# Side-chain substitutions in a nanobody designed against an Enterococcus DNA methyltransferase

The target is methylated-DNA--protein-cysteine methyltransferase, a DNA repair protein from Enterococcus, and the binder is a 121-residue nanobody. All structures and binding effects described here come from computation, and none has been measured.

Target sequence: MHLTVSQIQLNEEMYELGVTDQGAAYFGRLAEHAELALFFPYAEIHECSQTPERYAKPLKAYFAGEPVAFDFPFDFVGTPFQQTVWQALTEVPYGTTVSYSELAARIQRPSAVRAVANAVGRNPMMIIVPCHRVLGKNGRLTGYRGGLPIKRQLLQLEGIPYKE

Starting design: EVQLVESGGGLVQPGGSLRLSCAASGSTLSDGDTAWYRQAPGKGRELVAGIINGDELVYADSVKGRFTISRDNAKNTLYLQMNSLRPEDTAVYYCAFFNFAYGEVPSSLYWGQGTLVTVSS

A model of the two together, with the target as the first chain:
């Protein structure tokens, strides 16, 4: 598998994007290089000096406060269950949230809440696939792949209320 | 607080064996992905072996057939059995935990402090 990797600065953070010939496959903060290797342990990495505009433009618009829908192609690399959960996440609109139970119900697996939460945490494309829009019971802030500080920032950017 | 504590490193002759341990507290290792990384002097950190997606084992080509990763859920401990050691395996070995636990943690990636393995005659 060939993964083309580039870096992009968004606000004061550096992110890295991994793209295959099928679409965007990885997005995470650059400070966690080890995370990319764990998500794609057998990928052949090709460095690219610049993030293509088809990805960079909507990401920059999102961080500028625009209600962006990321509609470029995705390449979800994971189990069929994980892909089902990540696909359902892409359908959670900007400025809205779901609970883990609601997400489980949407994929017709209402008894699989812990497995859904696990798949949400394994999301390979933070921000682009909006796992930050999943909150705990009663709107409670829960864990996030990049840590709670970035989750608070994303929720505040979208104007989403949450409980600590 | 999630803490990972590695042990089992040391000096060993080529062809020898070592077993590394990583005891975890503040989280349950089976709730996420776990891995061993290593960093040789003057080089970047590289993935050695991992347990991902619950039970899928992954290995770097350089250690395949010689190293075995395992996890004891009752002890909340990750292991790396290293056999047929070579001088090229000399590095600081780090335990890593990628935590996906439902609703519980401020960060998704945790590191131990590392344990030194030296393979030398």
């Amino acid at each position: 598998m060939h993964l083309t990797v580039s870096q992009i600065q968004l606000n004061e953070e550096m992110y890295e994007l991994g793209v295959t010939d099928q679409g965007a496959a990885y997005f995470g903060r650059l400070a966690e290089h080890a995370e990319l290797a764990l998500f794609f342990p057998y990928a052949e990495i090709h460095e690219c000096s610049q993030t293509p505009e088809r990805y960079a433009k909507p990401l920059k618009a999102y961080f500028a406060g625009e209600p962006v829908a990321f509609d470029f192609p995705f390449d979800f690399v994971g189990t069929p269950f994980q892909q089902t959960v990540w696909q359902a996440l892409t359908e959670v609109p900007y400025g809205t949230t779901v609970s883990y139970s609601e997400l489980a119900a949407r994929i017709q697996r209402p008894s699989a809440v812990r497995a859904v939460a696990n798949a949400v945490g394994r999301n390979p494309m933070m921000i682009i696939v909006p796992c930050h829009r999943v909150l705990g019971k009663n709107g409670r802030l829960t864990g996030y792949r990049g840590g709670l500080p970035i989750k608070r920032q994303l929720l505040q950017l979208e104007g989403i209320p949450y409980k600590e | 607080e999630v803490q990972l504590v590695e042990s089992g490193g040391g000096l060993v002759q080529p062809g020898g064996s070592l077993r590394l341990s990583c005891a975890a507290s503040g989280s349950t290792l089976s709730d996420g992905d776990t891995a061993w990384y290593r960093q040789a002097p003057g080089k970047g950190r590289e993935l050695v072996a991992g347990i991902i997606n619950g039970d899928e084992l992954v290995y770097a080509d350089s250690v395949k057939g010689r190293f075995t990763i395992s996890r004891d859920n009752a002890k909340n401990t990750l292991y790396l059995q290293m056999n047929s050691l070579r001088p090229e395996d000399t590095a600081v070995y780090y335990c890593a935990f990628f935590n996906f636990a439902y609703g519980e943690v401020p960060s998704s990636l945790y590191w131990g402090q590392g344990t030194l393995v030296t393979v030398s005659s």

Numbering runs sequentially along each chain and follows no antibody scheme.

The starting design lies against a target helix carrying Ala34, Glu35, Ala37, Leu38 and Phe39, and the following loop at Pro41 and Tyr42. The binder covers this largely hydrophobic surface with framework residues Tyr37, Leu47 and Trp111, CDR2 residues Ile52 and Val58, and Phe98 of CDR3.

Nearby, binder Asp33 forms a salt bridge with target Arg122, and binder Asn53 hydrogen-bonds to target Gln82. CDR3 also reaches the target helix that runs from Arg114 to Arg122, and the target loop around Arg145.

## 1. Phe98 to Ile and Tyr102 to Glu

Both positions lie in the binder's CDR3. Phe98 rests against target Glu35, Leu38, Phe39 and Arg145, and Tyr102 against target Tyr100 and Ala117. The variant is predicted to behave as a compromised binder, so the starting design remains the running best.

Ile98 reaches only target Leu38, and Glu102 merely grazes target Ala117. Removing both rings probably leaves nonpolar surface uncovered, although their separate costs are unknown.

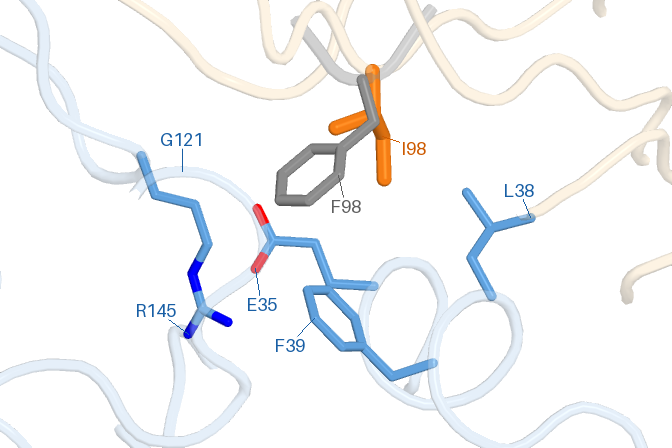
Phe98 to Ile near target Glu35, Leu38, Phe39 and Arg145, with the old side chain gray, the new one orange and target residues blue. Only one of the repeated predictions is pictured each time, with dashes for its possible hydrogen bonds; the description keeps to bonds found in a majority of the models.

## 2. Ser108 to Lys

Ser108, in CDR3, lies against target Arg145 and hydrogen-bonds to its backbone. The modelled interaction with the target benefits from the substitution, and this variant becomes the running best.

Lys108 itself makes no lasting contact. However, binder Ser107 gains a backbone-to-backbone hydrogen bond with target Gly146, and binder Asp33 now presses against target Arg122. The benefit may be indirect, arising from how CDR3 settles against the target loop.

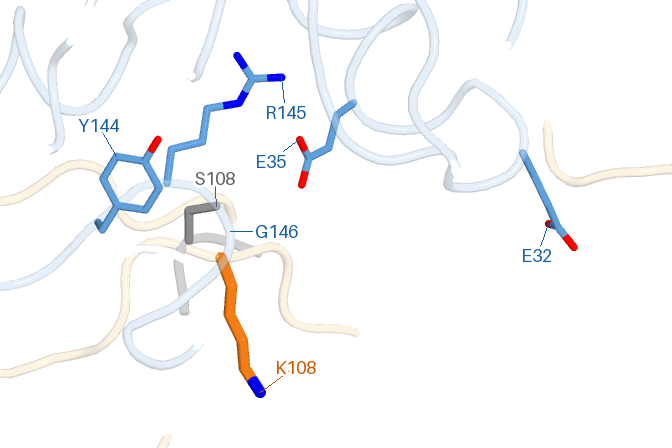
Ser108 to Lys, with target Glu32, Glu35, Tyr144, Arg145 and Gly146.

## 3. Tyr102 to Val

The ring of binder Tyr102 contacts target Tyr100 and Ala117. Should Val replace it, recognition of the target is expected to continue essentially unaltered. The running best keeps Tyr102.

Val102 holds the same contacts and adds target Thr142, which suggests that this position does not need an aromatic ring.

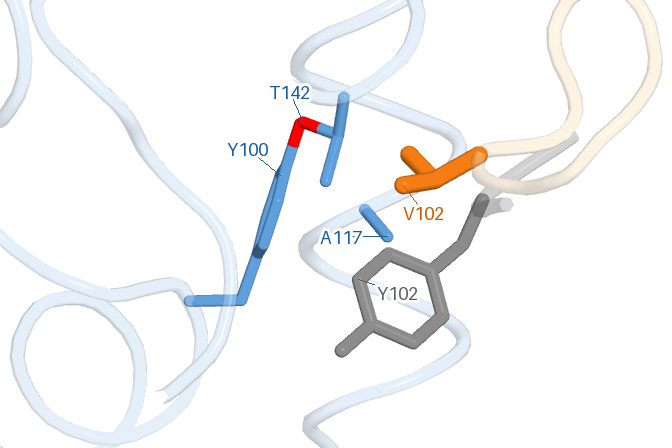
Tyr102 to Val, with target Tyr100, Ala117 and Thr142.

## 4. Asn53 to Asp and Ser107 to Gln

Asn53, in CDR2, hydrogen-bonds to target Gln82 and Arg122. Ser107, in CDR3, lies against target Tyr144 and Arg145 and pairs its backbone with that of Gly146. The variant is predicted to lose a great deal of affinity and is set aside.

Asp53 keeps target Gln82 and forms a salt bridge with Arg122, but binder Asp33 stops packing against that arginine. Gln107 reaches the backbone of target Ala117 and moves its own backbone bond to Arg145, while binder Gly103 loses its bond to target Gly143. Either competition between neighboring carboxylates or the shifted loop pairing could be responsible.

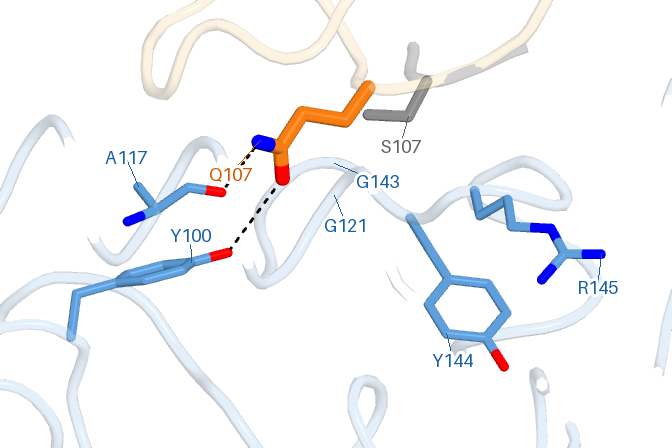
Ser107 to Gln, with target Ala117, Gly143, Tyr144 and Arg145.

## 5. Ser107 to Gly

Binder Ser107 contacts the target loop from Tyr144 to Gly146. The Gly variant is predicted to behave as a binder equivalent to the running best, which retains Ser107.

Gly107 only brushes that loop. The contacts do not explain why this costs so little, but the serine side chain appears dispensable in this design.

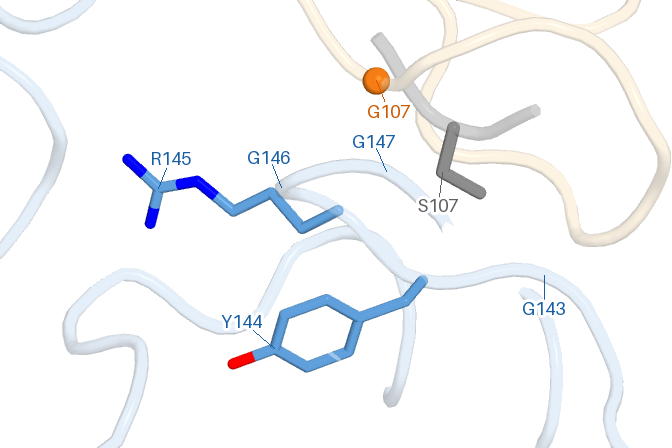
Ser107 to Gly, with the target loop from Gly143 to Gly147.

## 6. Asp33 to Ser

Asp33, in CDR1, sits against target Leu38 and Arg122 and forms a salt bridge with the arginine. The computed interaction suffers with Ser here, so Asp33 stays.

Ser33 has no persistent partner. The hydrogen bonds from binder Asn53 to target Gln82 and from the binder Tyr59 backbone to target Tyr42 also disappear. The salt bridge probably helps hold the neighboring CDR2 in place as well as attracting the target directly.

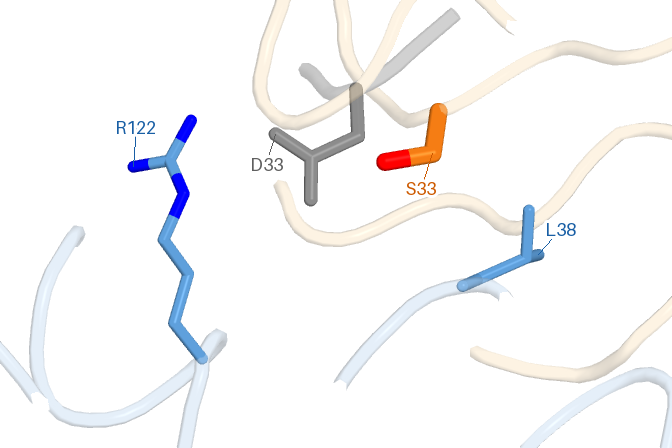
Asp33 to Ser, with target Leu38 and Arg122.

## 7. Asn53 to Met

The amide of binder Asn53 links target Gln82 and Arg122. Should Met take its place, recognition is predicted to deteriorate, and the substitution is not kept.

Met53 touches only target Gly78, and binder Gly103 loses its backbone bond to target Gly143. Methionine cannot reproduce the amide's hydrogen bonds, a likely drawback at this polar site.

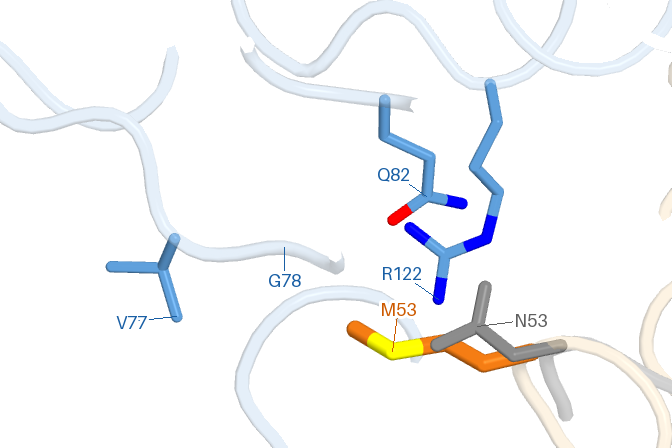
Asn53 to Met, with target Val77, Gly78, Gln82 and Arg122.

## 8. Tyr59 to His

Tyr59, in CDR2, hydrogen-bonds to target Tyr42 through its own backbone. The His variant is expected to keep roughly the affinity of the running best, which is left unchanged.

His59 makes the same bond. The side chain probably matters little because the main chain supplies the contact.

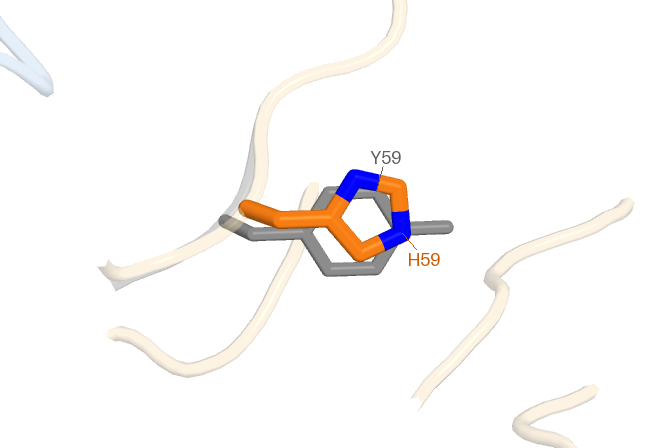
Tyr59 to His, with no target residue close enough to be drawn.

## 9. Asp33 to Lys and Glu104 to Phe

Binder Asp33 contacts target Leu38 and pairs with the charge of Arg122, while Glu104 in CDR3 has no regular partner. The variant is predicted to behave as a severely compromised binder and is discarded.

The nanobody shifts on the target. Lys33 lies against target Leu38 and Phe39, and Phe104 against Thr142. Binder Asn53 loses its hydrogen bonds, and binder Leu47 leaves target Pro41. A positive charge beside target Arg122 is a plausible cause, though Phe104 may contribute.

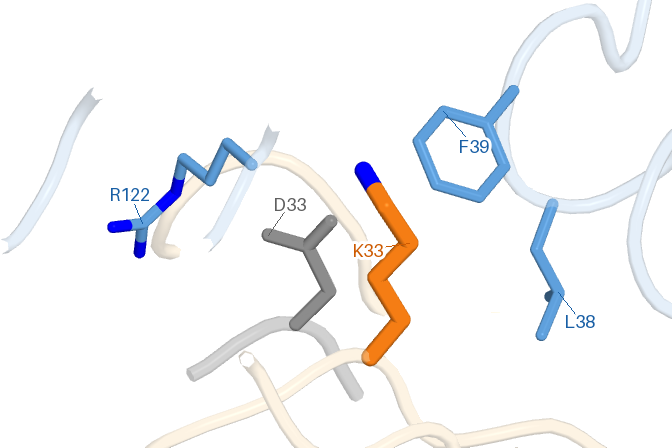
Asp33 to Lys, with target Leu38, Phe39 and Arg122.

## 10. Phe98 to Tyr and Phe100 to Glu

In the running best, binder Phe98 touches target Glu35 and Leu38, and binder Phe100 covers target Gly121 and Arg122. The modelled interaction suffers badly, and neither substitution is carried forward.

Tyr98 adds contacts with target Phe39 and Arg145 and a hydrogen bond to the Gly121 backbone, while Glu100 forms a salt bridge with Arg122. Meanwhile, binder Asp33 stops packing on that arginine, and the bonds to target Gln82 and Tyr42 vanish. As in variant 4, an extra carboxylate may disturb the arrangement around Arg122, though burying the Tyr98 hydroxyl could also be costly.

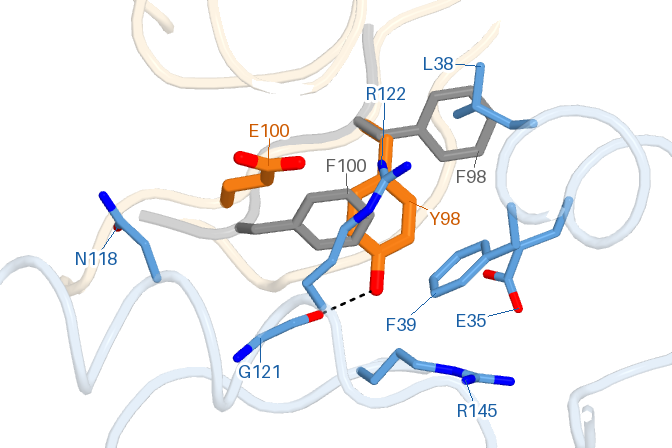
Phe98 to Tyr and Phe100 to Glu, with target Glu35, Leu38, Phe39, Gly121, Arg122 and Arg145.

## 11. Phe100 to Tyr and Tyr102 to Gly

Binder Phe100 lies over target Gly121 and Arg122, and binder Tyr102 meets target Tyr100 and Ala117. Should both substitutions be made, recognition is predicted to improve, and the variant becomes the running best.

The binder's new Tyr100 keeps the old contacts and extends to target Asn118, which Gly102 just grazes. A ring with a polar tip may suit this partly polar helix face, and glycine may give CDR3 room to settle. Neither substitution is tested alone.

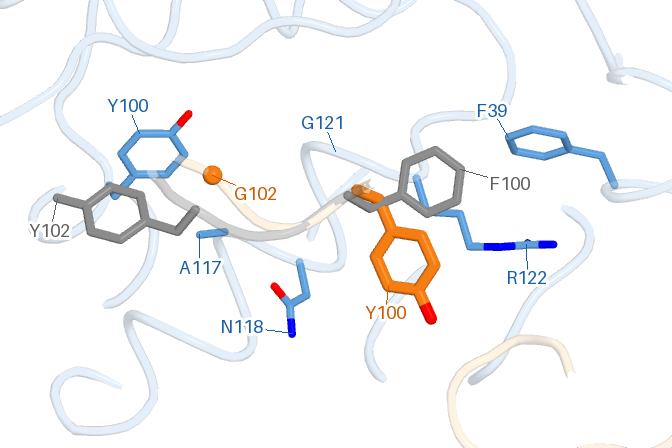
Binder Phe100 to Tyr and Tyr102 to Gly, with target Tyr100, Ala117, Asn118, Gly121 and Arg122.

## 12. Val58 to Lys

Val58, in CDR2, nestles against target Pro41 and Tyr42. The Lys variant is predicted to lose much of its affinity, so Val58 stays.

Lys58 touches the same residues, but the backbone bond from binder Tyr59 to target Tyr42 is lost. A long, charged side chain probably fits poorly against these rings, where compact valine needs no polar partner.

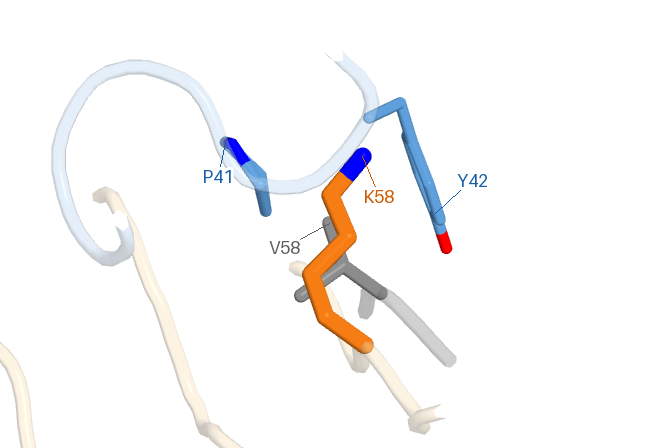
Val58 to Lys, with target Pro41 and Tyr42.

## 13. Asn53 to Phe and Ser107 to Asn

Binder Asn53 hydrogen-bonds to target Gln82 and Arg122. Binder Ser107 touches target Arg145 and pairs its backbone with Tyr144 and Gly146. The variant is predicted to behave as a much weaker binder and is dropped.

Asn107 preserves the backbone pairing, whereas Phe53 leans on target Gln82 and Arg122 without hydrogen-bonding to them. Together with variant 7, this points to position 53 as the likelier cause.

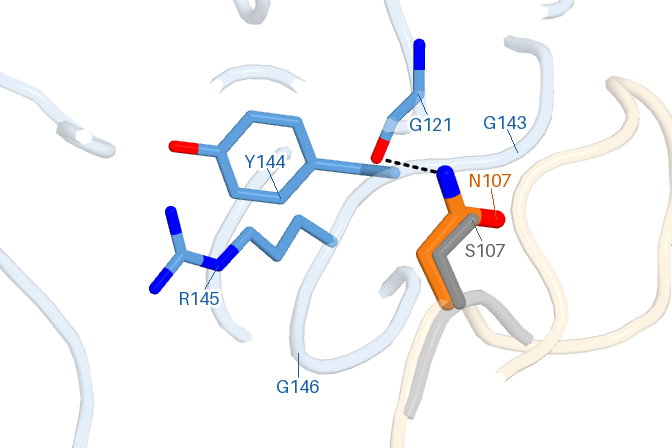
Ser107 to Asn, with target Gly121, Tyr144, Arg145 and Gly146.

## 14. Ala101 to Gly and Pro106 to Asp

These CDR3 residues are only lightly engaged, Ala101 with target Asn118 and Pro106 with target Gly147. The computed interaction benefits, making this variant the running best.

Gly101 remains peripheral, while Asp106 hydrogen-bonds to the backbone of target Tyr144 and rests against Gly147. Binder Leu47 and Ile52 close onto target Leu38, and binder Asn53 onto target Thr79. Binder Tyr100 loses target Gly121, and binder Gly103 loses its bond to Gly143. The new hydrogen bond and a more flexible CDR3 may both help, but their effects cannot be separated.

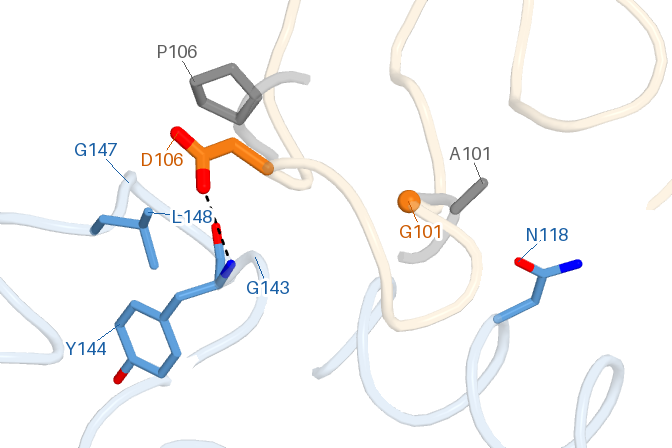
Ala101 to Gly and Pro106 to Asp, with target Asn118, Gly143, Tyr144 and Gly147.

## 15. Asp31 to Glu and Glu104 to Leu

Asp31, in CDR1, now forms a salt bridge with target Arg114, and binder Glu104 skims target Gly143. Should both be replaced, recognition is expected to stay about the same. The running best is retained.

Glu31 trades the salt bridge for a hydrogen bond to target Asn118, and Leu104 is as loosely engaged as its predecessor. Both positions seem tolerant, unless opposing effects cancel.

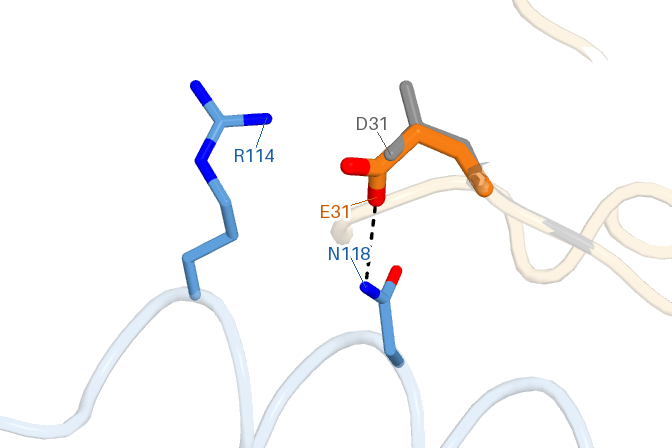
Asp31 to Glu, with target Arg114 and Asn118.

## 16. Tyr59 to Trp and Phe98 to Met

Binder Tyr59 now has only glancing contact with target Tyr42, while binder Phe98 spans target Glu35, Leu38, Phe39 and Arg122. The variant is predicted to lose affinity and is not adopted.

Trp59 restores the backbone bond to target Tyr42, but Met98 reaches only Leu38 and Phe39. Binder Leu47 and Ile52 also withdraw from target Leu38. Since position 59 tolerates His, the missing ring at 98 is the likelier explanation, although bulky Trp may play a part.

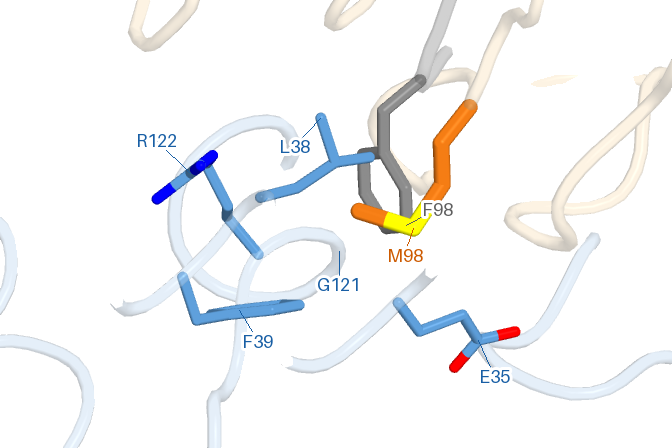
Phe98 to Met, with target Glu35, Leu38, Phe39 and Arg122.

## 17. Val58 to Leu and Ser107 to Val

Binder Val58 contacts target Pro41 and Tyr42. Binder Ser107 now hydrogen-bonds to the backbone of target Gly121, besides touching Arg145 and pairing with Tyr144 and Gly146. The variant is predicted to behave as a poorer binder, leaving the running best in place.

Leu58 keeps valine's contacts, and Val107 keeps the backbone pairing but loses target Gly121. Binder Asp33, Leu47 and Ile52 all leave target Leu38, although binder Leu109 arrives there. Extra bulk at either position could disturb the fit, and the missing hydroxyl may matter in this version of CDR3.

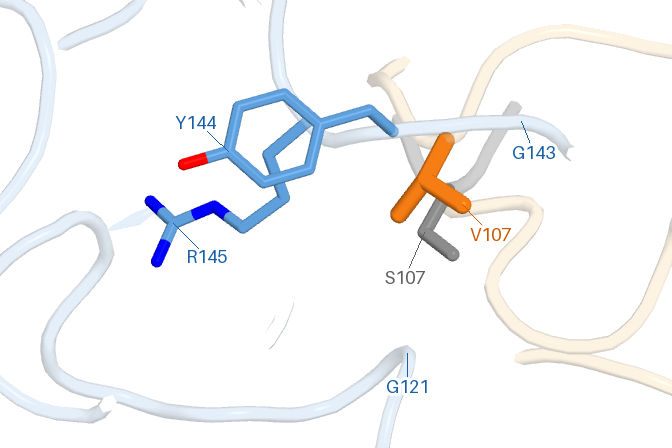
Ser107 to Val, with target Gly121, Gly143, Tyr144 and Arg145.

## 18. Asn53 to Asp and Gly101 to Thr

Binder Asn53 touches target Thr79 and hydrogen-bonds to Gln82 and Arg122, while binder Gly101 hardly meets target Asn118. The modelled interaction suffers greatly, and both substitutions are rejected.

Thr101 remains peripheral. Asp53 again forms a salt bridge with target Arg122, and binder Asp33 again stops packing there. Binder Asp33 and Leu47 also lose target Leu38. The resemblance to variant 4 suggests that a carboxylate at 53 is unfavorable, though Thr101 could also restrict the loop.

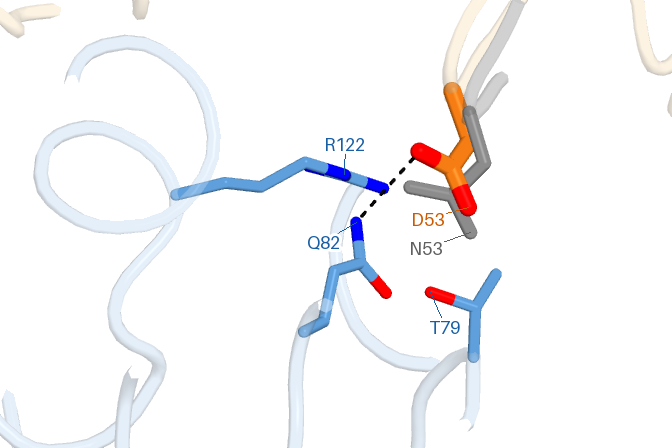
Asn53 to Asp, with target Thr79, Gln82 and Arg122.

## The best design

Variant 14 is the best overall. It carries Phe100 to Tyr, Ala101 to Gly, Tyr102 to Gly, Pro106 to Asp and Ser108 to Lys, all in CDR3. It is predicted to bind far better than the starting design, and its interface is modelled with confidence.

Final sequence: EVQLVESGGGLVQPGGSLRLSCAASGSTLSDGDTAWYRQAPGKGRELVAGIINGDELVYADSVKGRFTISRDNAKNTLYLQMNSLRPEDTAVYYCAFFNYGGGEVDSKLYWGQGTLVTVSS

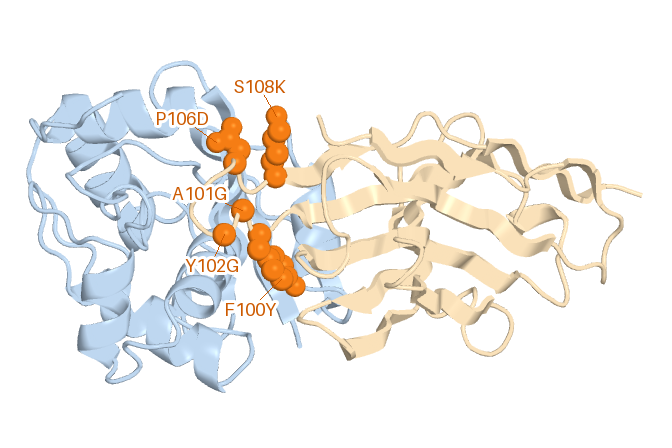
The whole final complex, with the target pale blue, the binder pale orange and the side chains that differ from the start as orange spheres.

## What this target wants from a binder

The predictions favor close hydrophobic cover over target Leu38, Phe39, Pro41 and Tyr42, supplied by binder Leu47, Ile52, Val58 and Phe98. Lys at 58 is strongly disfavored. Every variant replacing Phe98 fares worse, although each also carries another substitution.

Around target Arg122, they favor a carboxylate at binder position 33, a neutral amide at 53 that also reaches target Gln82, and an aromatic ring at 100. Removing the charge at 33 or making 53 hydrophobic is best avoided. Variants that add a salt bridge to this arginine from 53 or 100 all have much lower predicted affinity, so an added charge pair is no guarantee of improvement.

Along the target loop from Thr142 to Gly147, the predictions favor a CDR3 that can hydrogen-bond to exposed backbone. The best design has Gly at 101 and 102, Asp at 106, Ser at 107 and Lys at 108, the last apparently acting indirectly. A small residue is the safer choice at 107, since larger ones appear only in variants predicted to be weaker. Binder positions 31, 59 and 104 seem to allow more freedom.